# Editing a nanobody against a halobacterial ester cyclase

The target is an ester cyclase from Halobacteria, and the sequence used may be just one domain of it. The site is a largely acidic, helical surface near the N-terminus, bordered by a loop and strand from near the C-terminus.

Target: MVTIGDENKELVRRVNDGLNEQSREVFAALHADDVVVHDGSEEIRGIDAALEHESELWTAFPDIHHTLETVLADGDEVAYRFTATGTHEGPFHGVPPTGRAFEITGHGSVRIEDGELAEVWLDYDALGMLRQLGVVDSPSE

Starting nanobody (VHH, 114 residues): QVQLVESGGGLVQAGGSLRLSCAASGSLFGAAGIGWYRQAPGKQRELVAAIKFLGRLKYADSVKGRFTLSRDNAKNTVYLQMNSLKPEDTAVYYCNVLLYEEYWGQGTQVTVSS

Predicted starting complex, target first:
């Protein structure tokens, strides 16, 4: 018997596959039109803004790849741990490409409504990424 | 690559029925969406019916209760049963499958006369 939790985990895995394929069409098909994405403290509202955000990442890191490590579901929510990798080959937040690679970990969760991602929370090692890219210094001392 | 071949269109009187078929050349497993769009002369292409990734069915408001979308996974075929047809249903109907890219059929004409 397939549970709602099992189906919701499969939806998250399919979203991840679409992100790794950099498919705008799959992204739009699996997210609500009025999706809300919480990228740390930043709030991104609506499918168009969410797609623009992803497109900026794909441009900056053409080989960006997310690996889902742990995926847990409870009701209409899914939480996951991931590893992300990429090479800085395009402009990113006003920083010219450094040519450096990154590997970081992060966590996210999603709320699923009517078979689509309605709300997304992402928290990842952004400072670690910037240090690996050589954009900021490591805190010493 | 996936090729989609539609069939079942034609001319029918108002109140009649047609069944459209879309045969895919390969597996539709893992598709993010499978369904039908239509385009009437001078109008933009619009969604008619779709099977979403988790199997949830979505219908345009104008066809709810009259059209039924189904699929036969063993035959890689999607069906649109169209009942109680109206002249405003006249359009070219296109099969659409979204795997990682969109695939479209060539379209099949449906004409509903008064």
């Amino acid at each position: 018997m397939v549970t709602i939790g099992d189906e919701n985990k499969e939806l998250v895995r399919r979203v991840n596959d679409g992100l790794n394929e950099q498919s705008r069409e799959v992204f739009a098909a699996l997210h609500a039109d009025d999706v809300v994405v919480h990228d740390g403290s930043e709030e991104i509202r609506g499918i168009d803004a969410a797609l623009e955000h992803e497109s900026e990442l794909w441009t900056a890191f053409p080989d960006i790849h997310h690996t889902l490590e742990t995926v847990l579901a409870d009701g209409d929510e899914v939480a996951y741990r991931f590893t992300a990798t990429g090479t800085h080959e395009g402009p990113f937040h006003g920083v010219p490409p450094t040519g450096r690679a990154f590997e970081i970990t992060g966590h996210g969760s999603v709320r699923i409504e009517d078979g689509e991602l309605a709300e997304v929370w992402l928290d990842y090692d952004a400072l670690g990424m910037l240090r690996q890219l050589g954009v900021v210094d490591s805190p010493s001392e | 690559q996936v090729q989609l071949v539609e069939s079942g269109g034609g001319l029918v009187q108002a109140g009649g029925s047609l069944r459209l078929s879309c045969a895919a050349s390969g597996s539709l497993f893992g598709a993010a969406g499978i369904g039908w769009y239509r385009q009437a002369p001078g109008k933009q292409r619009e969604l008619v019916a779709a099977i979403k990734f988790l199997g949830r069915l979505k219908y345009a408001d104008s066809v709810k209760g009259r059209f039924t979308l189904s699929r036969d996974n063993a035959k890689n075929t999607v069906y649109l049963q169209m009942n109680s047809l109206k002249p405003e249903d006249t359009a070219v109907y296109y099969c659409n499958v979204l795997l990682y890219e969109e695939y479209w059929g060539q379209g099949t004409q449906v004409t509903v006369s008064s």

All structures and binding outcomes here come from a prediction model, and none has been measured in an assay. Numbering is sequential along each chain, without an antibody scheme. Each trial edits the template, meaning the best nanobody so far.

Initially, CDR1 hydrogen-bonds to target Arg14 through the Gly30 backbone, CDR2 covers target Glu7 to Arg14 and reaches Asp114 and Glu116, and CDR3 lies along target Arg14 to Val26.

## Trial 1: Leu54→Phe and Leu98→Phe

Leu54 in CDR2 rests against target Glu7, and Leu98 in CDR3 against target Glu25 and Val26. Making both aromatic is predicted to be severely damaging. The model cannot place the variant reliably. One ring or both may be too bulky, but the pair cannot be separated.

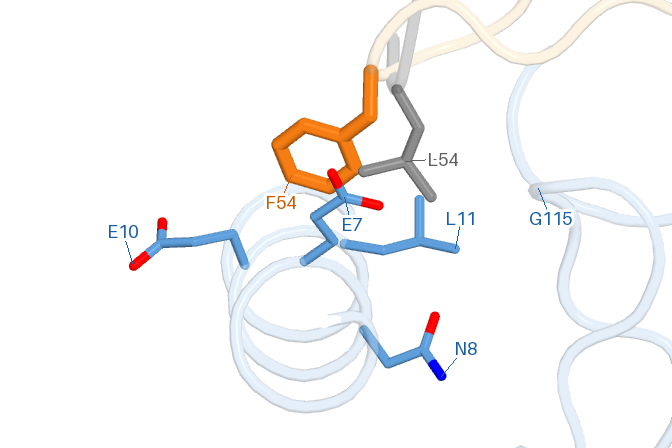
Leu54→Phe near target Glu7, Glu10 and Leu11, with the old side chain gray, the new one orange and target residues blue. Throughout, dashed lines are the polar contacts of just the one model drawn; the text goes by what most predictions agree on, which may be fewer bonds.

## Trial 2: Leu98→His and Glu102→Tyr

Both CDR3 residues touch target Glu25, and Leu98 also meets Val26. The variant is far inferior by the score, with no dependable binding geometry. Polar histidine may be a poor partner for the valine, though the tyrosine could equally be responsible.

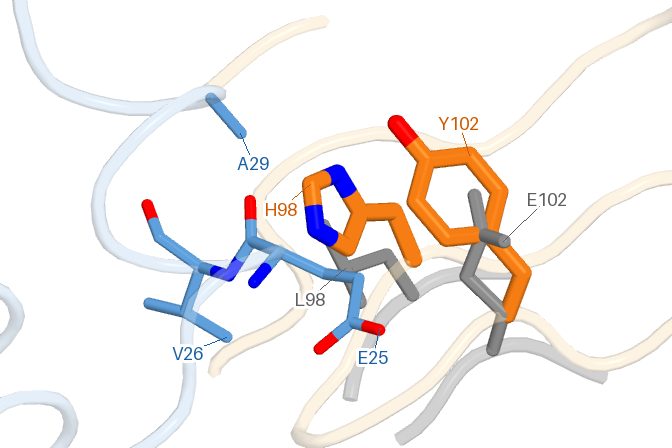
Leu98→His and Glu102→Tyr overlaid on the template's pose, beside target Glu25, Val26 and Ala29.

## Trial 3: Phe29→Asp and Glu101→Asp

Neither Phe29 in CDR1 nor Glu101 in CDR3 touches the target consistently. The pair is predicted to be advantageous and enters the template. The aspartates make no steady contact either. Elsewhere, binder Lys52 gains a hydrogen bond to the backbone of target Ala29, while binder Glu102 comes near the like charge of target Glu25. The benefit seems indirect, perhaps through loop shape.

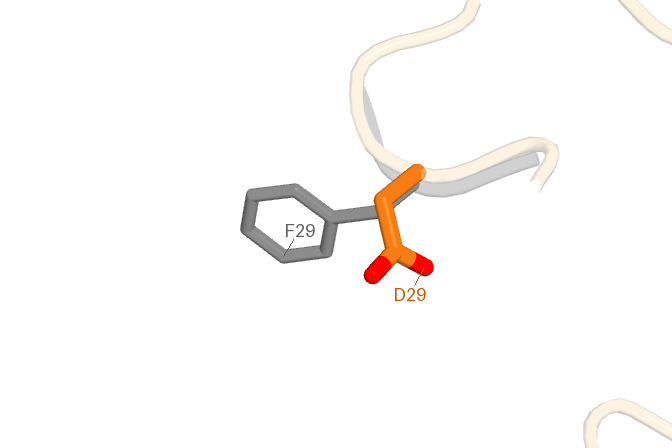
Phe29→Asp, with no target residue close enough to draw.

## Trial 4: Leu99→Ile

Leu99 in CDR3 hydrogen-bonds to target Arg14 through its backbone. By the score, isoleucine is far superior, and it is carried forward. The bond persists and binder Ala32 loses its contact with target Leu30, so contacts do not explain the gain. Possibly the β-branched side chain steadies a backbone shape that suits Arg14.

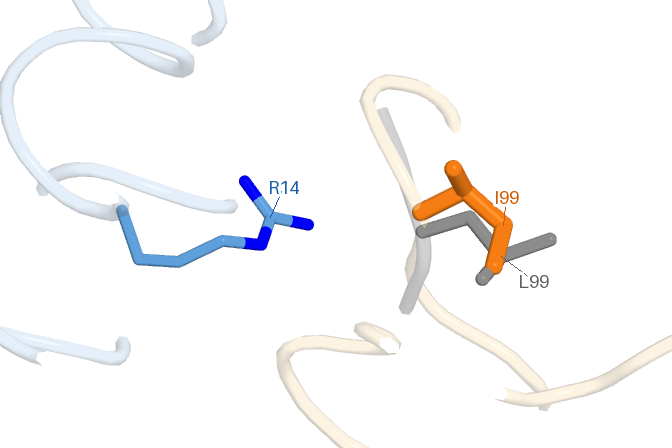
Leu99→Ile beside target Arg14.

## Trial 5: Ala32→Ile and Arg56→Gly

Ala32 in CDR1 touches target Val26, while Arg56 in CDR2 lies against target Asp114 and Gly115. The prediction is that these edits are highly damaging. Ile32 reaches target Arg14, Val26, Ala29 and Leu30, and binder Lys58 gains a salt bridge to target Asp33. However, Gly56 holds nothing, and binder Tyr100 loses target Gly18 and its backbone bond to Ser23. The extra contacts may come at the price of a shifted fit.

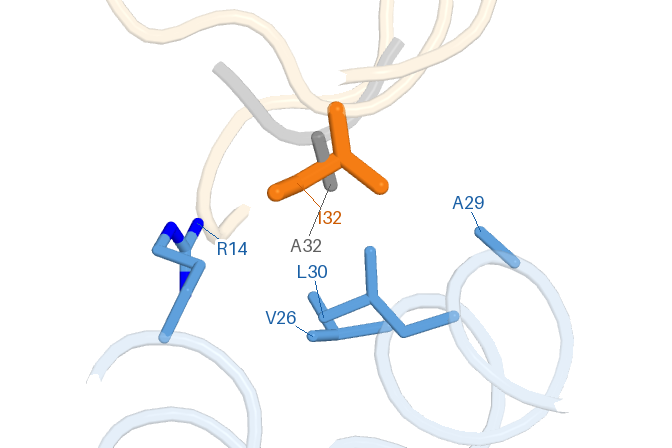
Ala32→Ile among target Arg14, Val26, Ala29 and Leu30.

## Trial 6: Leu98→Val

Leu98 sits against target Glu25 and Val26. Valine is predicted to be tolerated, scoring about level, and the template keeps leucine. Val98 retains both partners. Binder Ala32 and Phe53 pick up target Leu30, while binder Tyr100 loses target Gly18 and gains a hydrogen bond to Asp17. A smaller aliphatic side chain apparently covers this spot adequately.

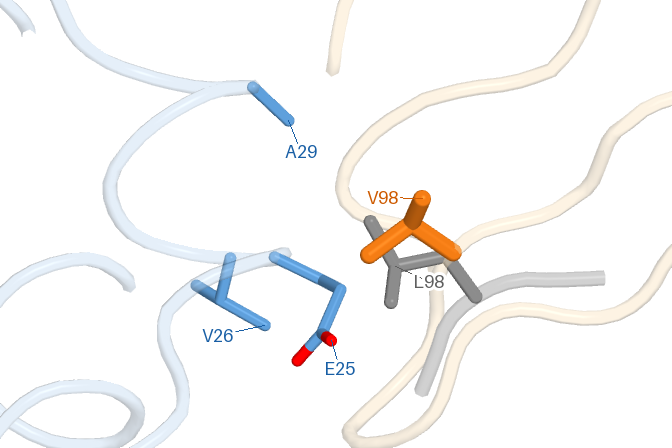
Leu98→Val beside target Glu25, Val26 and Ala29.

## Trial 7: Tyr100→Val

Tyr100 in CDR3 spans target Asp17, Gly18 and Glu21, with a backbone hydrogen bond to Ser23. The valine variant is inferior by the score. Of those partners only Glu21 remains, and small gains by binder Ala32 and Leu54 do not compensate. Glycine leaves a helix surface open, and a broad ring probably covers it better than short valine can.

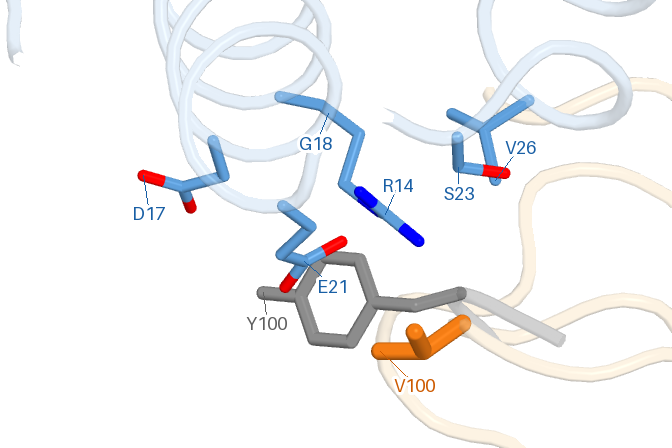
Tyr100→Val near target Asp17, Gly18, Glu21 and Ser23.

## Trial 8: Ala31→Trp and Phe53→Asp

Ala31 in CDR1 only grazes target Arg14, whereas Phe53 in CDR2 lies across target Glu10, Leu11 and Arg14. This combination is predicted to be very damaging, and no convincing complex emerges. Aspartate would put a charge beside a leucine and a glutamate, and tryptophan may not fit. Either could be the cause.

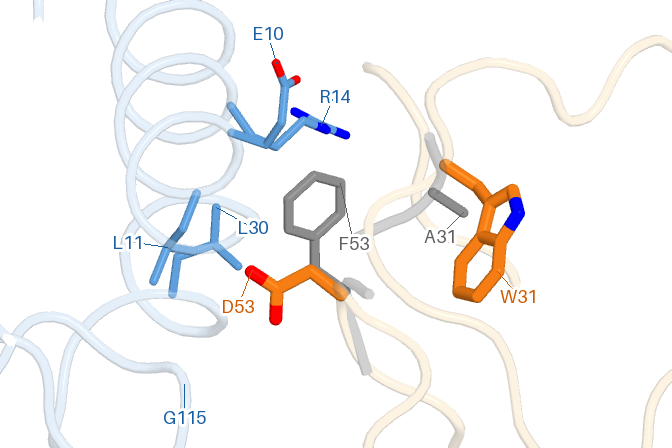
Phe53→Asp and Ala31→Trp overlaid on the template's pose, near target Glu10, Leu11 and Arg14.

## Trial 9: Ala31→Val and Leu98→Gln

Ala31 brushes target Arg14, and Leu98 covers target Glu25 and Val26. By the score the result is much inferior, and its placement is uncertain. Glutamine may spoil the nonpolar contact with Val26, or the branched valine may disturb CDR1.

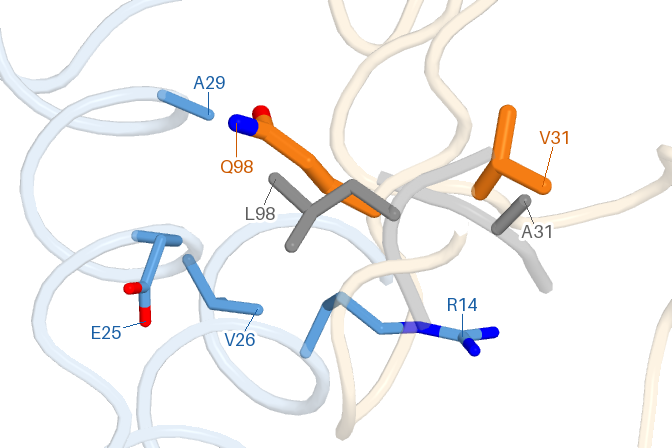
Leu98→Gln and Ala31→Val with target Arg14, Glu25 and Val26.

## Trial 10: Ala32→Leu and Ile99→Gly

Ala32 meets target Val26, and the Ile99 backbone bonds to target Arg14. Together the edits are predicted to be severely damaging, leaving no trustworthy pose. Glycine could still form that bond but would probably loosen the loop, while leucine may crowd the space by Val26.

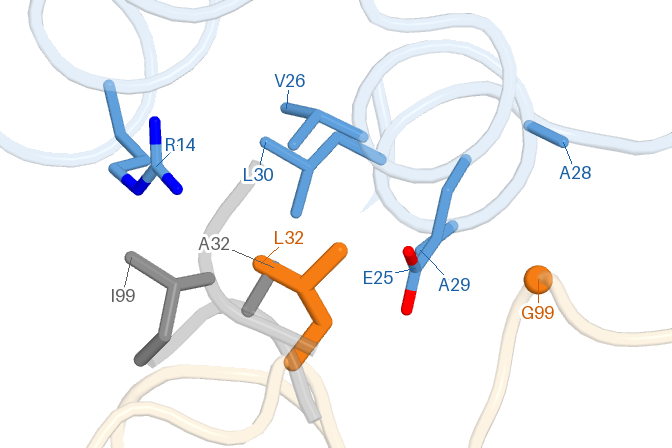
Ala32→Leu and Ile99→Gly with target Arg14, Val26 and Leu30.

## Trial 11: Lys52→Asn and Ile99→Tyr

Lys52 in CDR2 forms a salt bridge with target Glu116, and Ile99 supplies its backbone bond to target Arg14. The score puts this variant far below the template, and the model settles on no clear arrangement. Neutral asparagine cannot keep the salt bridge, a plausible cost, although tyrosine may also upset CDR3.

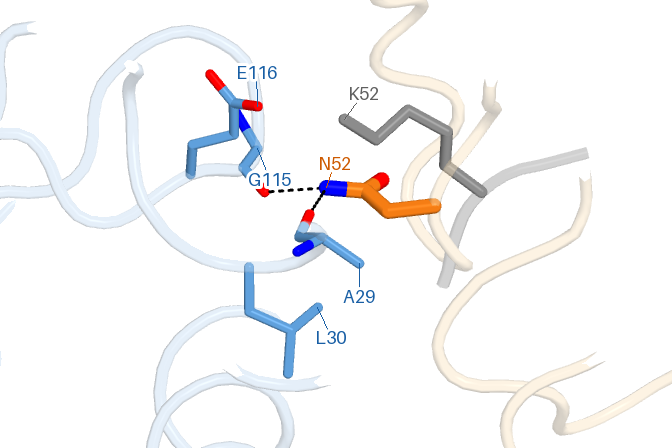
Lys52→Asn near target Ala29, Leu30, Gly115 and Glu116.

## Trial 12: Ala31→Tyr and Phe53→Met

Ala31 has marginal contact with target Arg14, and Phe53 rests on target Glu10, Leu11 and Arg14. The variant proves far inferior by the score. Both new residues keep the same partners, and binder Tyr100 even adds target Arg14, so contacts do not account for the drop. Flexible methionine may fit less snugly than a ring, or position 31 may need to stay small.

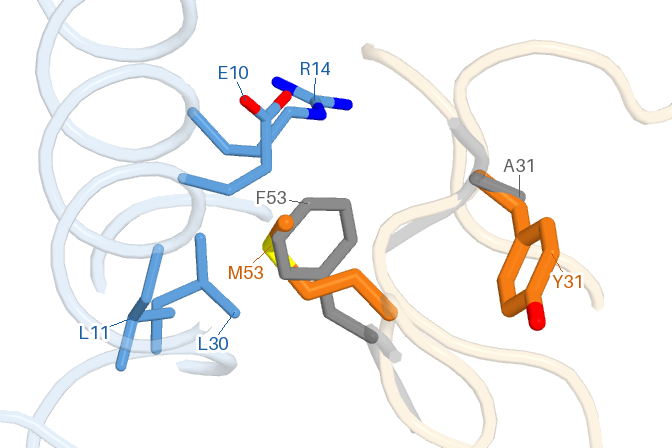
Phe53→Met and Ala31→Tyr near target Glu10, Leu11 and Arg14.

## Trial 13: Arg56→His and Glu102→Ser

Arg56 lies against target Asp114 and Gly115, and Glu102 against target Glu25. These edits are predicted to be advantageous, and both join the template. His56 keeps both loop contacts, while Ser102 hydrogen-bonds to Glu25 through backbone and side chain. Binder Ala32 gains target Leu30 and binder Leu54 gains target Leu11, though binder Asp101 now sits near Glu25. Trading a repelling carboxylate for a hydroxyl plausibly helps, but neither edit is tested alone.

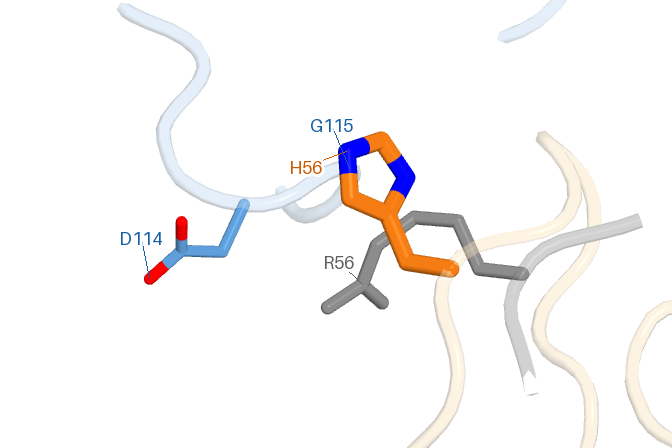
Arg56→His beside target Asp114 and Gly115.

## Trial 14: Ala31→Pro and Tyr100→Val

Ala31 skims target Arg14, and Tyr100 engages target Asp17, Gly18, Glu21 and Ser23. The pair is predicted to be strongly damaging, with no reliable docking. Val100 alone cost less on an earlier template, which suggests that proline adds harm, perhaps by constraining the backbone next to Gly30.

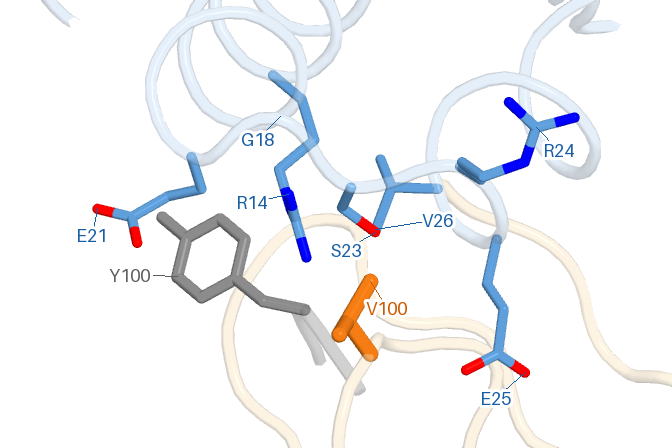
Tyr100→Val overlaid on the template's pose, near target Gly18, Glu21 and Ser23.

## Trial 15: Phe53→Tyr and Leu98→Asn

Phe53 contacts target Glu10, Leu11 and Arg14, while Leu98 contacts target Glu25 and Val26. The outcome is greatly inferior by the score. Tyr53 exchanges Glu10 for Leu30, Asn98 loses Val26, and binder Tyr100 comes off target Asp17 and Gly18. Binder Lys58 gains a salt bridge to target Glu116, but it seems insufficient to offset the poorer CDR3 packing.

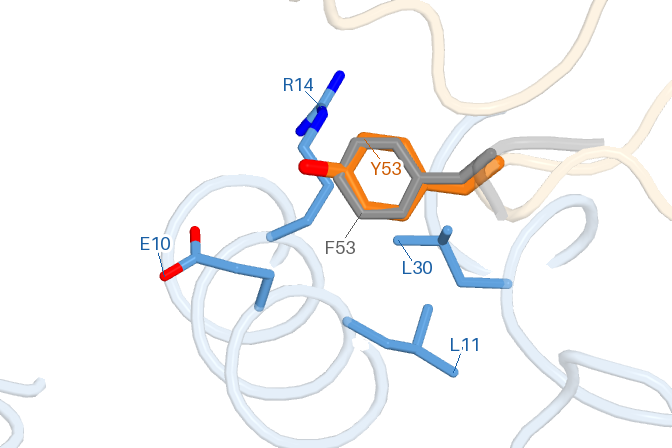
Phe53→Tyr among target Glu10, Leu11, Arg14 and Leu30.

## Trial 16: His56→Tyr and Ser102→Glu

His56 touches target Asp114 and Gly115, and Ser102 hydrogen-bonds to target Glu25. This change is predicted to be damaging. Tyr56 keeps only Asp114, and Glu102 replaces the hydrogen bonds with a close approach of like charges, although binder Asp101 is no longer near Glu25. This fits a preference for serine at 102 without isolating it.

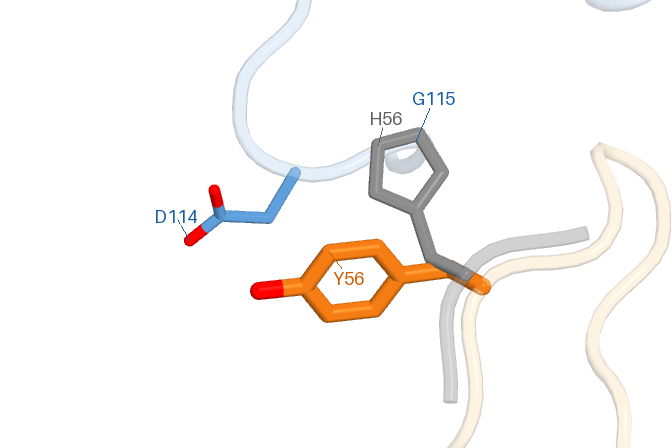
His56→Tyr beside target Asp114 and Gly115.

## Trial 17: Leu54→Lys

Leu54 nestles against target Glu7 and Leu11. Lysine is inferior by the score. It leaves both partners and touches target Glu10 without forming a salt bridge, while binder Lys58 pairs with target Glu116. Despite the surrounding acids, nonpolar packing appears to be worth more here than positive charge.

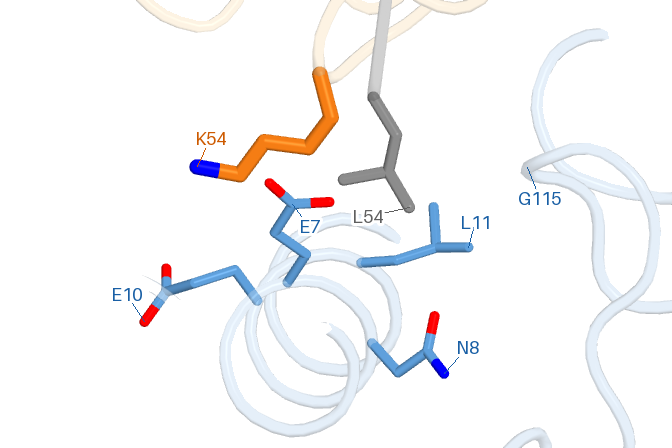
Leu54→Lys near target Glu7, Glu10 and Leu11.

## Trial 18: Ile99→Asp and Tyr100→Arg

Ile99 bonds to target Arg14 through its backbone, and Tyr100 covers target Asp17, Gly18 and Glu21 while bonding to Ser23. The two charges are predicted to be damaging. Asp99 forms a salt bridge with Arg14 and touches target Val26, but Arg100 merely grazes target Glu25. Binder Leu98 slips from Glu25 and Val26 to Ala29, and binder Ser102 loses its backbone bond. The lost CDR3 fit probably outweighs the new charge pairing.

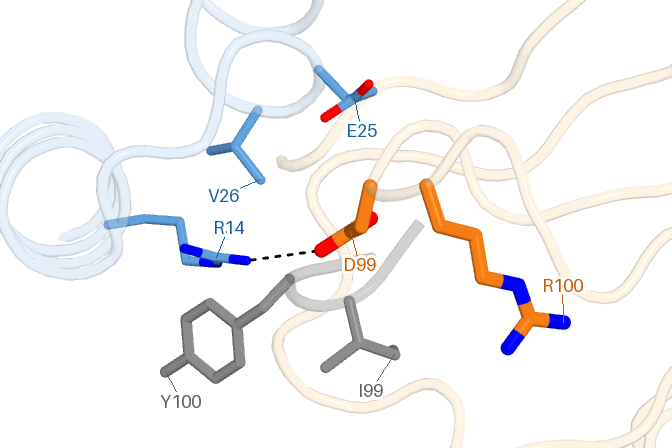
Tyr100→Arg and Ile99→Asp near target Arg14, Glu25 and Val26, with the old binder overlaid on the new pose.

## The resulting nanobody

The best design is the template from trial 13, carrying Phe29→Asp, Arg56→His, Leu99→Ile, Glu101→Asp and Glu102→Ser. It is far superior to the start by the score, and its interface is predicted with confidence.

Final sequence: QVQLVESGGGLVQAGGSLRLSCAASGSLDGAAGIGWYRQAPGKQRELVAAIKFLGHLKYADSVKGRFTLSRDNAKNTVYLQMNSLKPEDTAVYYCNVLIYDSYWGQGTQVTVSS

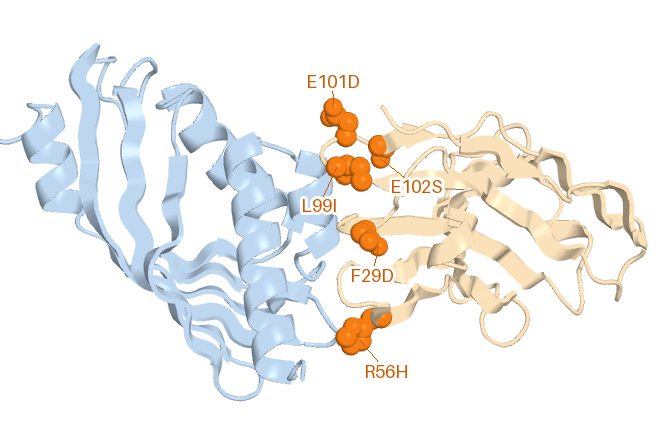
The whole final complex, with the target pale blue, the binder pale orange and side chains that differ from the start as orange spheres.

## What this target wants

The predictions favor backbone hydrogen bonds to target Arg14 from binder positions 30 and 99. Isoleucine at 99 gives the clearest single gain. Around that anchor they favor shape-matched packing: Tyr100 over target Asp17, Gly18 and Glu21, leucine or valine at 98 against target Val26, and Leu54 against target Glu7 and Leu11.

Evidence from paired edits is less certain. It favors Phe53 over target Glu10, Leu11 and Arg14, small residues at 31 and 32, Lys52 opposite target Glu116, and His56 against the target's Asp114–Gly115 loop. Beside target Glu25 it points to a small neutral hydrogen-bonding residue such as Ser102. The aspartates at 29 and 101 seem to help indirectly, if both help at all.

The modelled results argue against bulk or proline at 31, larger residues at 32, polar or aromatic residues at 98, and shrinking Tyr100. They also discourage trading packing for charge, since on this acidic site extra salt bridges repeatedly appear in designs predicted to bind less well.